# Mutating a minibinder against a DUF4194 domain-containing protein

The target is a DUF4194 domain-containing protein from Bacteroidota.

Target sequence: MENANANYPFLNSEQATKYFADADIALKQGRHIQDFGTDIRLFSFIDEFYDKGLEDYYKQFFGMNLVSDKSDNGKFYYLDFPDDGKGKFGKENRSKELEDDKVIFAILFLNLYKERFFEQKEFTWQELEQIFKEGEHKELWQNILFSKVKQNYTPREEQEVKDKVRRILSDFEKLGWIVFKNQEEIQFEVLPSIERISKLYGDVIDNLESIEEYLNNEQLS

Starting binder: GSSLDAFKEALKEAADAKEMKEEDLQRLVDILERLAERLQEEIDDDDVSEEDKKRSRVMFKYTFILYLFVYVDLRVAMSENRRRRRRRRRRR

Modelled complex:
């Protein structure tokens, strides 16, 4: 006679009583759990029981892959949703311009993360503003953020961009890619899980081939 | 040829960026930057139809995405080369 908990040994653990519900909620919300900050205990639980039924539990009952992934600075866990790949760079790119901006910012933060080899990966609004207005690529950033390149922007235009970036960072905090030190003033740390973005390069290329097909069909002569 | 043809060629080159050395990554970054500038000129040109501008805006956004990905790899390659040069200078 088969005991269901024999197939999913983590369910018998004292640790599951304390941590499984919180881990499950966080993972299903898309959070990348790593051995850092407030996630340390959830990470330890997932890491210990990954091979003791936890991976199989998500696969068997939800059709989801609990991924064990690694950055240069540590391991992290997240749920990969088989249908999620379709939504990131989907067929209706006309309606997804804001999501494209999130991709752009994710890559920016990956770049900033990789630049700081020996320091904490903490950044401020002033540092981001310098990149957007005074860096080598300022005209490209200004076009993305302000929709036009100007020497001066109004205080209202600048506040709207700051609010947009804060919202993007808030979404990334939910995903575990950053943690705010001060949300109102935009002070934050970029976490090692941001390196997942480098593994999405192939998905970006595949999606752009779909966009290429779309552009061909709309070409006028 | 056209901006669409240039975009297609940039896509093909970007697919191999993970295997490129610093010199090739720099060249690809330069190509993507020039393409983005060309697309921006089309977007700003009053003589270009709104339908063509819509297409150029889509290509511009994705050209910038490719640029940023390739630029990350370029920055890493540059940093590794600087560390190698420093280690060689410290030898006696």
């Amino acid at each position: 006679m088969e005991n269901a908990n024999a197939n999913y040994p983590f369910l018998n653990s004292e640790q599951a009583t304390k941590y499984f519900a919180d881990a499950d909620i966080a993972l299903k919300q898309g959070r990348h759990i790593q051995d850092f900050g407030t996630d340390i205990r959830l990470f330890s639980f997932i890491d210990e029981f990954y091979d003791k039924g936890l991976e199989d539990y998500y696969k068997q009952f939800f059709g989801m892959n609990l991924v064990s992934d690694k950055s240069d600075n540590g391991k992290f866990y997240y749920l990969d949703f088989p249908d999620d790949g379709k939504g990131k760079f989907g067929k209706e790119n006309r309606s997804k311009e804001l999501e494209d901006d999130k991709v752009i910012f994710a890559i920016l933060f990956l770049n900033l993360y990789k630049e700081r080899f020996f320091e904490q990966k903490e950044f401020t609004w002033q540092e981001l503003e310098q990149i957007f207005k005074e860096g080598e690529h300022k005209e490209l950033w200004q076009n993305i953020l302000f929709s036009k390149v100007k020497q001066n922007y109004t205080p209202r235009e600048e506040q709207e961009v700051k609010d947009k970036v804060r919202r993007i960072l808030s979404d990334f905090e939910k995903l575990g890619w950053i943690v705010f030190k001060n949300q109102e003033e935009i002070q934050f740390e970029v976490l090692p899980s941001i390196e997942r973005i480098s593994k999405l390069y192939g998905d970006v290329i595949d999606n752009l081939e779909s966009i290429e097909e779309y552009l061909n069909n709309e070409q006028l002569s | 040829g056209s901006s669409l043809d240039a975009f297609k060629e940039a896509l093909k080159e970007a697919a191999d960026a993970k295997e490129m050395k610093e010199e090739d990554l720099q060249r690809l970054v330069d190509i993507l930057e020039r393409l983005a500038e060309r697309l921006q000129e089309e977007i700003d040109d009053d003589d270009v139809s709104e339908e063509d501008k819509k297409r150029s805006r889509v290509m511009f956004k994705y050209t910038f995405i490719l640029y940023l990905f390739v630029y990350v790899d370029l920055r890493v390659a540059m940093s590794e080369n600087r560390r190698r040069r420093r280690r060689r200078r410290r030898r006696r």

All structures and binding outcomes here are computed predictions, and none has been tested by experiment.

## K8N, L11H and Y67W

The first variant changes the binder's K to N at position 8, L to H at 11 and Y to W at 67. In helix 1, K8 contacts target E212 and N216, and L11 rests on L208; in helix 3, Y67 hydrogen-bonds to target H137. Predicted affinity falls below that of the starting design, which remains the current lead. No reliable pose emerges, and lost hydrogen bonds or poorer packing could each be responsible.

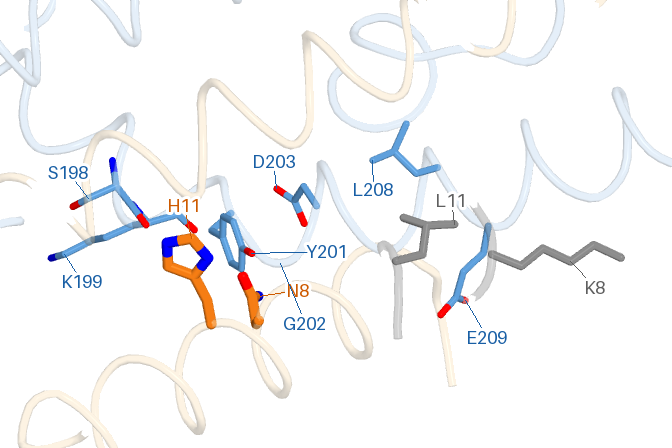
L11H and K8N near target Y201, L208 and E209, with old side chains gray, new ones orange and target residues blue. The close-ups each come from a single predicted structure, whose polar contacts are dashed; the text follows the consensus of the predictions, so the two can differ.

## E33D

Next is E to D at position 33, in helix 2, where the glutamate grazes target H137. This sequence is predicted to bind more loosely, with no dependable pose. So faint a contact does not explain the loss.

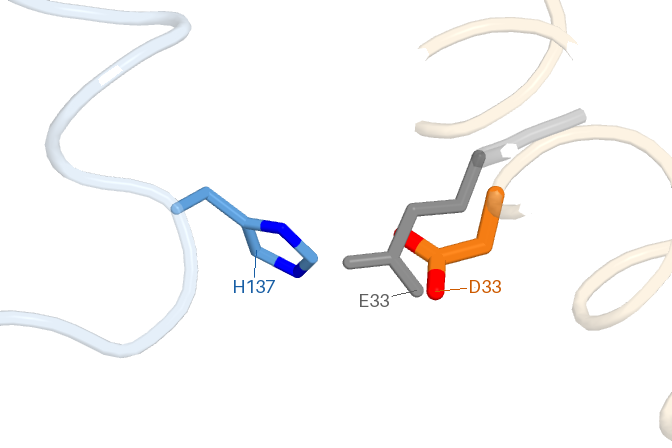
E33D beside target H137.

## E33F and V72Y

This variant pairs E to F at position 33, near target H137, with V to Y at 72, where the helix 3 valine touches target N111. Against the current lead it ranks higher for predicted binding, and both mutations carry forward. F33 lies on target L140, while Y72 keeps N111 and reaches K114. The rings plausibly cover more surface, though their contributions cannot be separated.

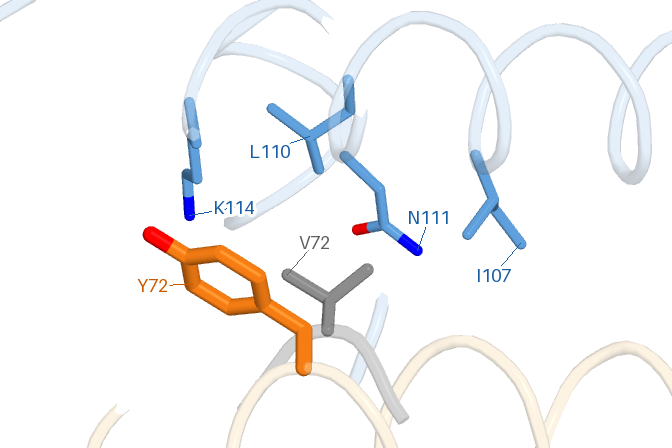
V72Y with target I107, L110, N111 and K114.

## L4M and A15V

Helix 1 takes L to M at position 4 and A to V at 15, whose original side chains contact target L215 and I205, respectively. Predicted affinity goes down and the pose becomes uncertain. Both replacements are hydrophobic, so shape may be the trouble, or valine's weaker preference for a helix.

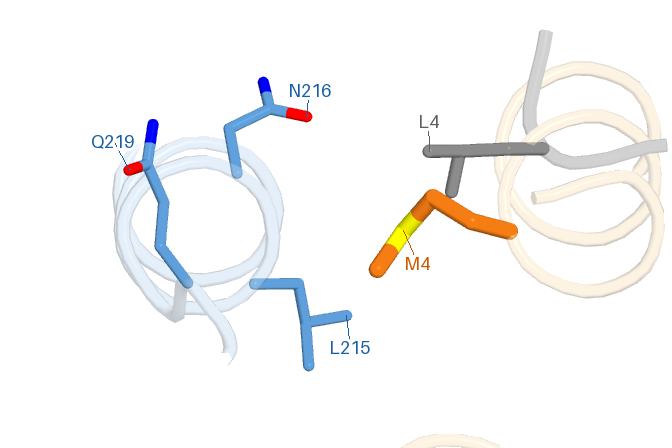
L4M near target L215, N216 and Q219.

## F7Y, V58F and L68V

The mutations are F to Y at position 7, V to F at 58 and L to V at 68. Binder F7 and V58 both touch target L215; L68, in helix 3, sits against I107 and hydrogen-bonds to N111 through its backbone. Modelled affinity stands far below the current lead's, without a credible pose. Crowding at 58 or a gap at 68 could explain it.

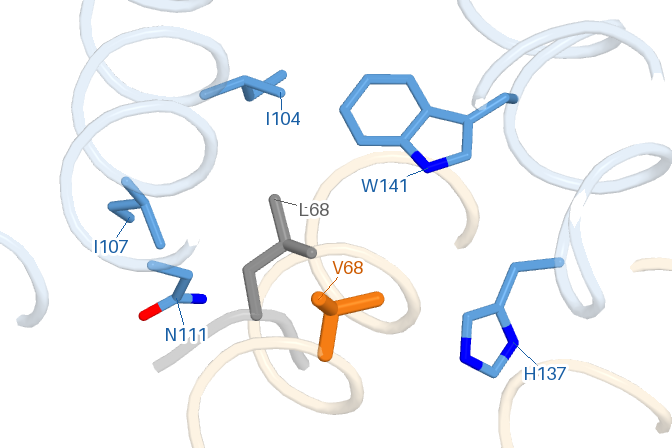
L68V among target I104, I107, N111 and W141.

## L11D, Y62M and L68M

Here we have L to D at position 11, Y to M at 62 and L to M at 68. The outgoing residues meet target L208, I211 and I107, respectively. The sequence is expected to bind much more loosely and cannot be placed with confidence. A carboxylate against target L208 is the obvious suspect, but it is not tested alone.

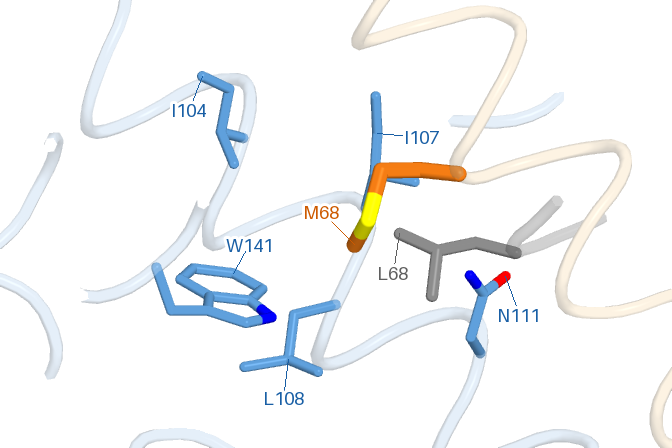
L68M with target I104, I107, L108 and W141.

## F7L, F33A and F60H

This variant makes F to L at position 7, F to A at 33 and F to H at 60. Binder F7 contacts target L215, F33 contacts L140, and F60 spans L140, N143 and I144. It ranks far below the current lead in predicted binding, with no trustworthy pose. Stripping hydrophobic cover from target L140 on two sides is a likely cause.

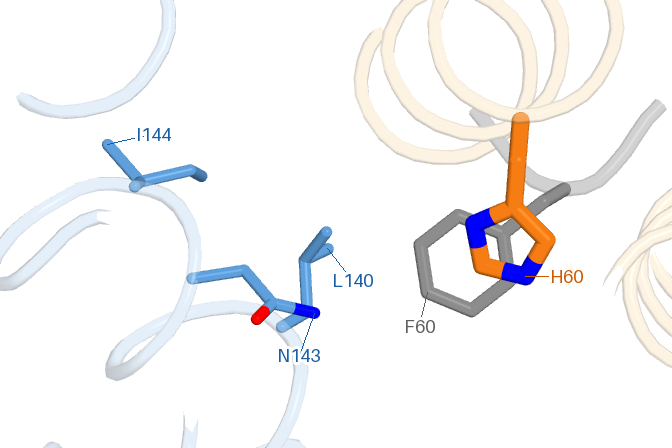
F60H against target L140, N143 and I144.

## A17V, D44Q and Y62L

Now come A to V at position 17, in a loop, D to Q at 44, in helix 2, and Y to L at 62, in helix 3. A17 brushes target Y201, D44 skims S147 and K148, and Y62 contacts I211. Computed affinity rises, and this becomes the current lead. V17 settles onto target Y201, L62 moves to L98, and Q44 lightly touches N143 and S147. Better hydrophobic fit may account for the gain, but no single mutation can be credited.

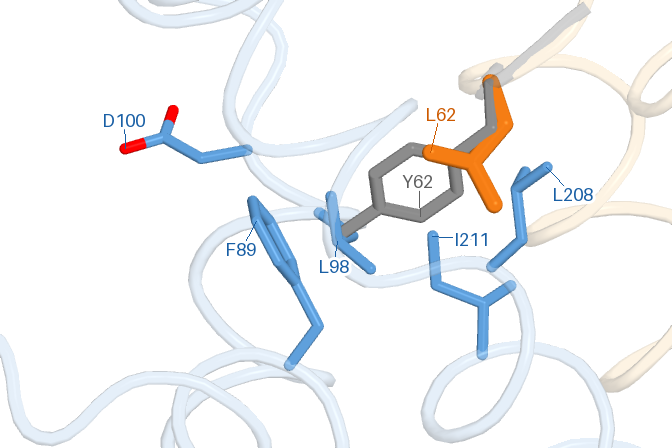
Y62L with target F89, L98, D100, L208 and I211.

## E51Q, M59F and R75K

Helix 3 receives E to Q at position 51, M to F at 59 and R to K at 75. E51 grazes target E218 and S221, M59 lies on L215, and R75 just reaches E115. Predicted affinity stands below the current lead's. Q51 brushes target Q219, F59 finds no stable partner, and salt bridges form from binder K75 to target E115 and binder K8 to target E212. These exposed charge pairs may not repay the packing lost at 59.

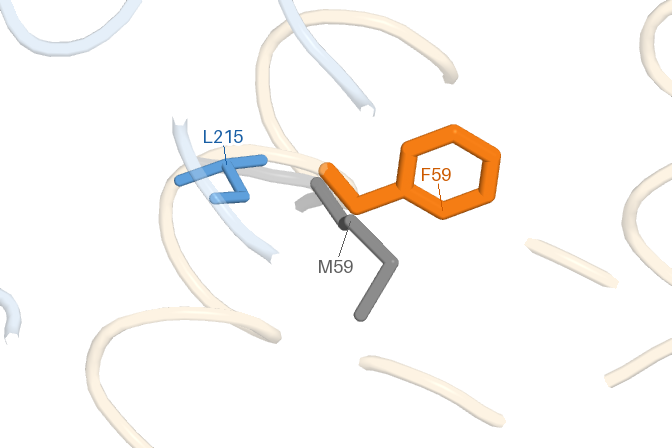
M59F near target L215.

## L68E

The sole mutation is L to E at position 68, the leucine that lies against target I107 and bonds through its backbone to N111. The sequence is predicted to bind far more loosely, and no convincing pose remains. Burying a charge here is probably costly. The earlier valine and methionine variants also fared badly, so leucine's shape may matter too, though both carried other mutations.

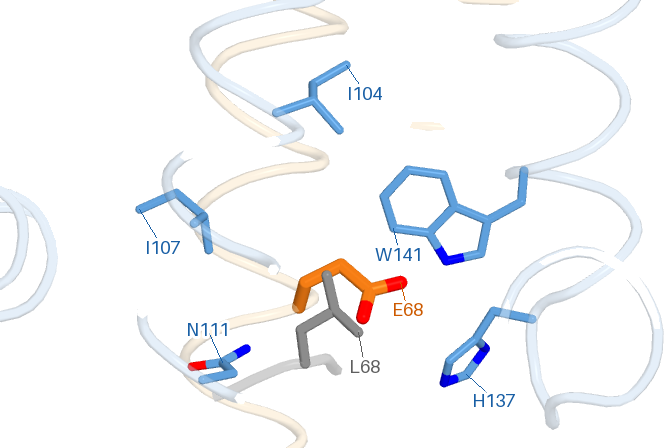
L68E among target I104, I107, N111 and W141.

## A14S and K61F

This pair is A to S at position 14 and K to F at 61. The backbone of binder A14 hydrogen-bonds to target Y201. Binder K61 makes a salt bridge with target D101, bonds to the E99 backbone and leans on I104. The variant ranks far below the current lead for modelled binding, with its placement unresolved. Serine could keep a backbone bond, whereas phenylalanine cannot replace lysine's polar contacts, making 61 the likelier cause.

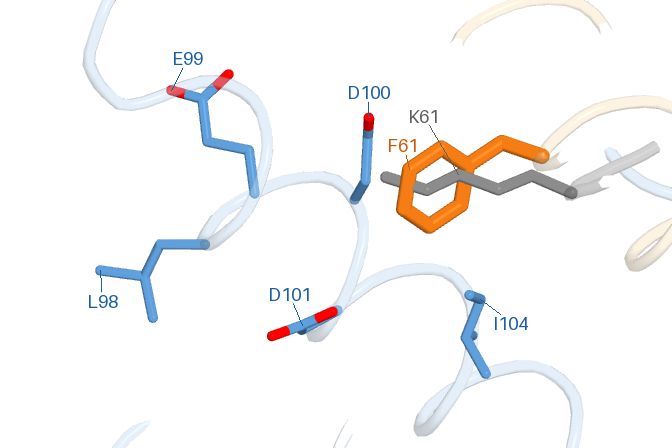
K61F beside target E99, D100, D101 and I104.

## Q44D, Y72V and R75K

Two reversions, Q to D at position 44 and Y to V at 72, accompany R to K at 75. Binder Q44 skims target N143 and S147, Y72 covers N111, K114 and E115, and R75 grazes E115. Predicted affinity drops sharply and no firm pose is found. Losing the tyrosine's reach may contribute, but each replacement has appeared in a design with a defined pose, so the combination may matter.

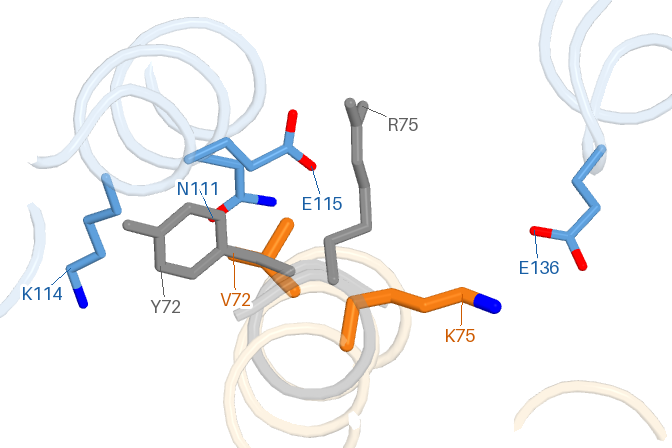
Y72V and R75K with target N111, K114, E115 and E136.

## L4W, V58T and Y71R

The changes are L to W at position 4, V to T at 58 and Y to R at 71. Binder L4 and V58 touch target L215, while Y71 lies along E136 and H137 and hydrogen-bonds to E136. Expected affinity stands far below the current lead's, with no reliable pose. Added bulk at 4, polarity at 58 and the missing ring at 71 are all possible causes.

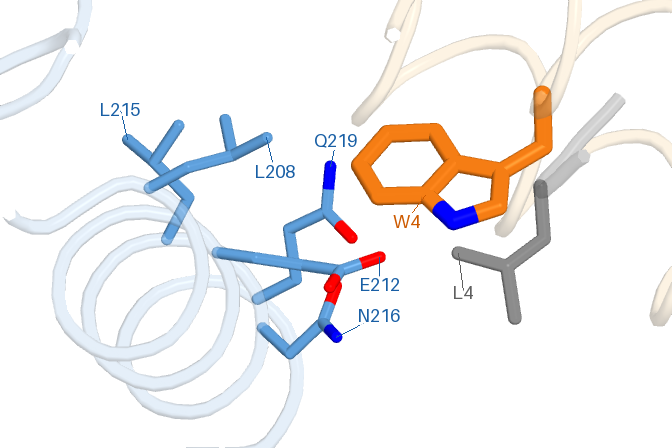
L4W near target L208, E212, L215 and N216.

## F64A

F to A at position 64 removes a helix 3 ring nestled among target I104, L140, W141 and I144. This sequence is predicted to bind much more loosely, and its pose is uncertain. A methyl group presumably leaves the hydrophobic pocket unfilled, and this time the loss belongs to one mutation.

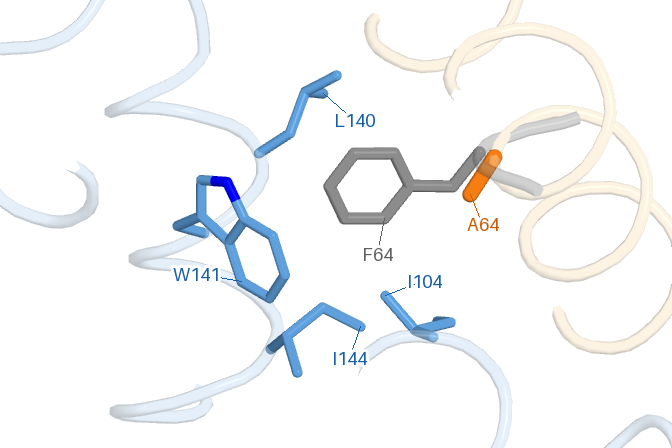
F64A among target I104, L140, W141 and I144.

## F7E

F to E at position 7 replaces a helix 1 ring that contacts target L215. The variant ranks about equally with the current lead for predicted binding and is not carried forward. E7 has no steady partner, and the binder shifts: it loses contacts with target Y201, E212 and L215, while its L39 gains Y214 and its Q44 gains K148 and V149. The new contacts may offset the losses, so F7 appears dispensable.

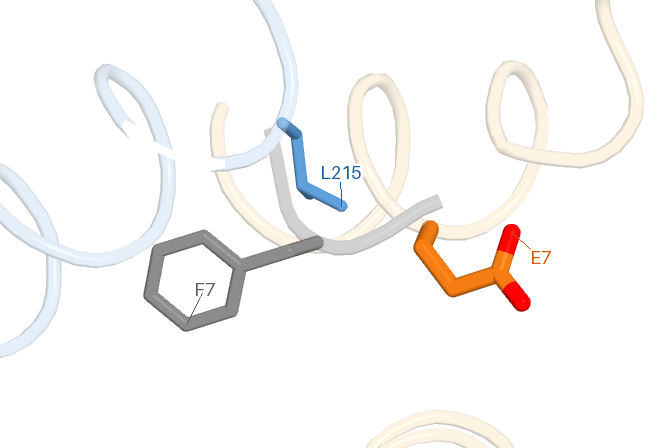
F7E near target L215.

## E37R

E to R at position 37 reverses the charge of a helix 2 residue with no lasting target contact. Computed affinity goes up, giving a new current lead. R37 lies against target E139 and L140, and binder Q40 gains a hydrogen bond to the E139 backbone. Arginine probably suits this spot because its long stem can cover the leucine while its charge complements the glutamate.

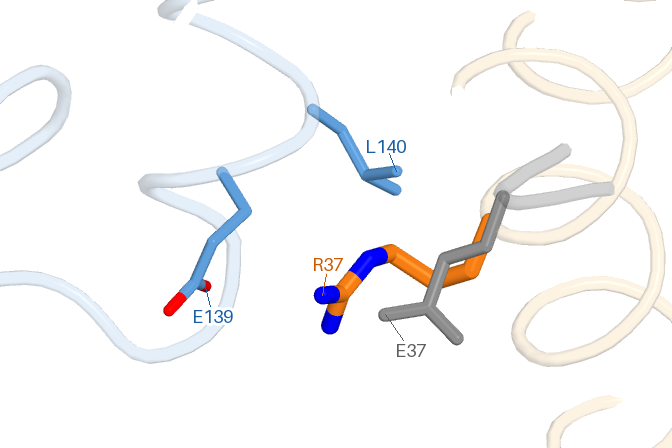
E37R beside target E139 and L140.

## Q40V, L66V and R90G

This variant carries Q to V at position 40, L to V at 66 and R to G at 90. Binder Q40 bonds to the target's E139 backbone and touches N143 and V149, L66 contacts Y201 and V204, and R90 has no regular partner. Predicted affinity stands above the current lead's, and all three mutations are kept.

V40 now meets target L140 and N143, V66 meets V204, L208 and I211, and G90 stays free. The pose shifts, bringing binder Q44 to the target's V149 backbone, D46 to K148 and M59 to I211, while binder A14 loses its bond to Y201. The smaller side chains may permit closer seating, though none is tested alone.

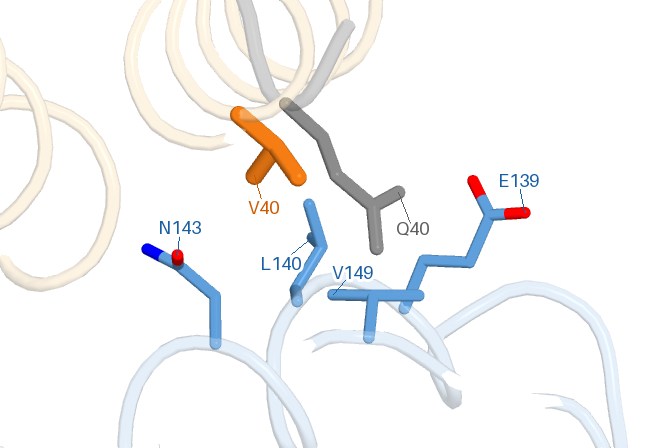
Q40V with target E139, L140, N143 and V149.

## What the target asks of a binder

That last variant is the best overall, with a confidently modelled interface and predicted binding far better than the starting design's.

Final binder: GSSLDAFKEALKEAADVKEMKEEDLQRLVDILFRLARRLVEEIQDDDVSEEDKKRSRVMFKLTFIVYLFVYYDLRVAMSENRRRRRRRRGRR

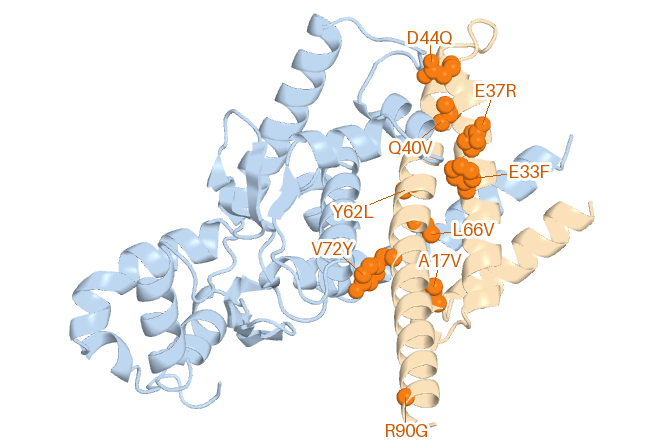
The final complex, with the target pale blue, the binder pale orange and side chains that differ from the start as orange spheres.

The predictions favor a hydrophobic core supplied by binder helix 3. Single mutations argue most clearly for a large nonpolar side chain at 64, where phenylalanine sits among target I104, L140, W141 and I144, and an uncharged leucine at 68, against I107 and W141. Binder I65, V66 and F69 extend this packing toward target V204, and M59 reaches I211 and Y214. Binder F33, V40 and F60 cover target L140, and Y72 reaches N111 and K114, although the evidence at these positions comes from combined mutations.

Around that core, the models favor complementary charges. Arginine at binder position 37, which ends up paired with target E139, is the only gain traced to one mutation. Binder K61 pairs with target D101, R75 with E115, R38 with E218 and D46 with K148, while Y67 and Q44 add hydrogen bonds.

The predictions argue against emptying the pocket at 64 or placing an acid at 68 and, less directly, against giving up K61 or the rings over target L140. A new salt bridge need not make up for lost packing, and an apparent contact such as binder F7 may be replaceable when the pose can shift.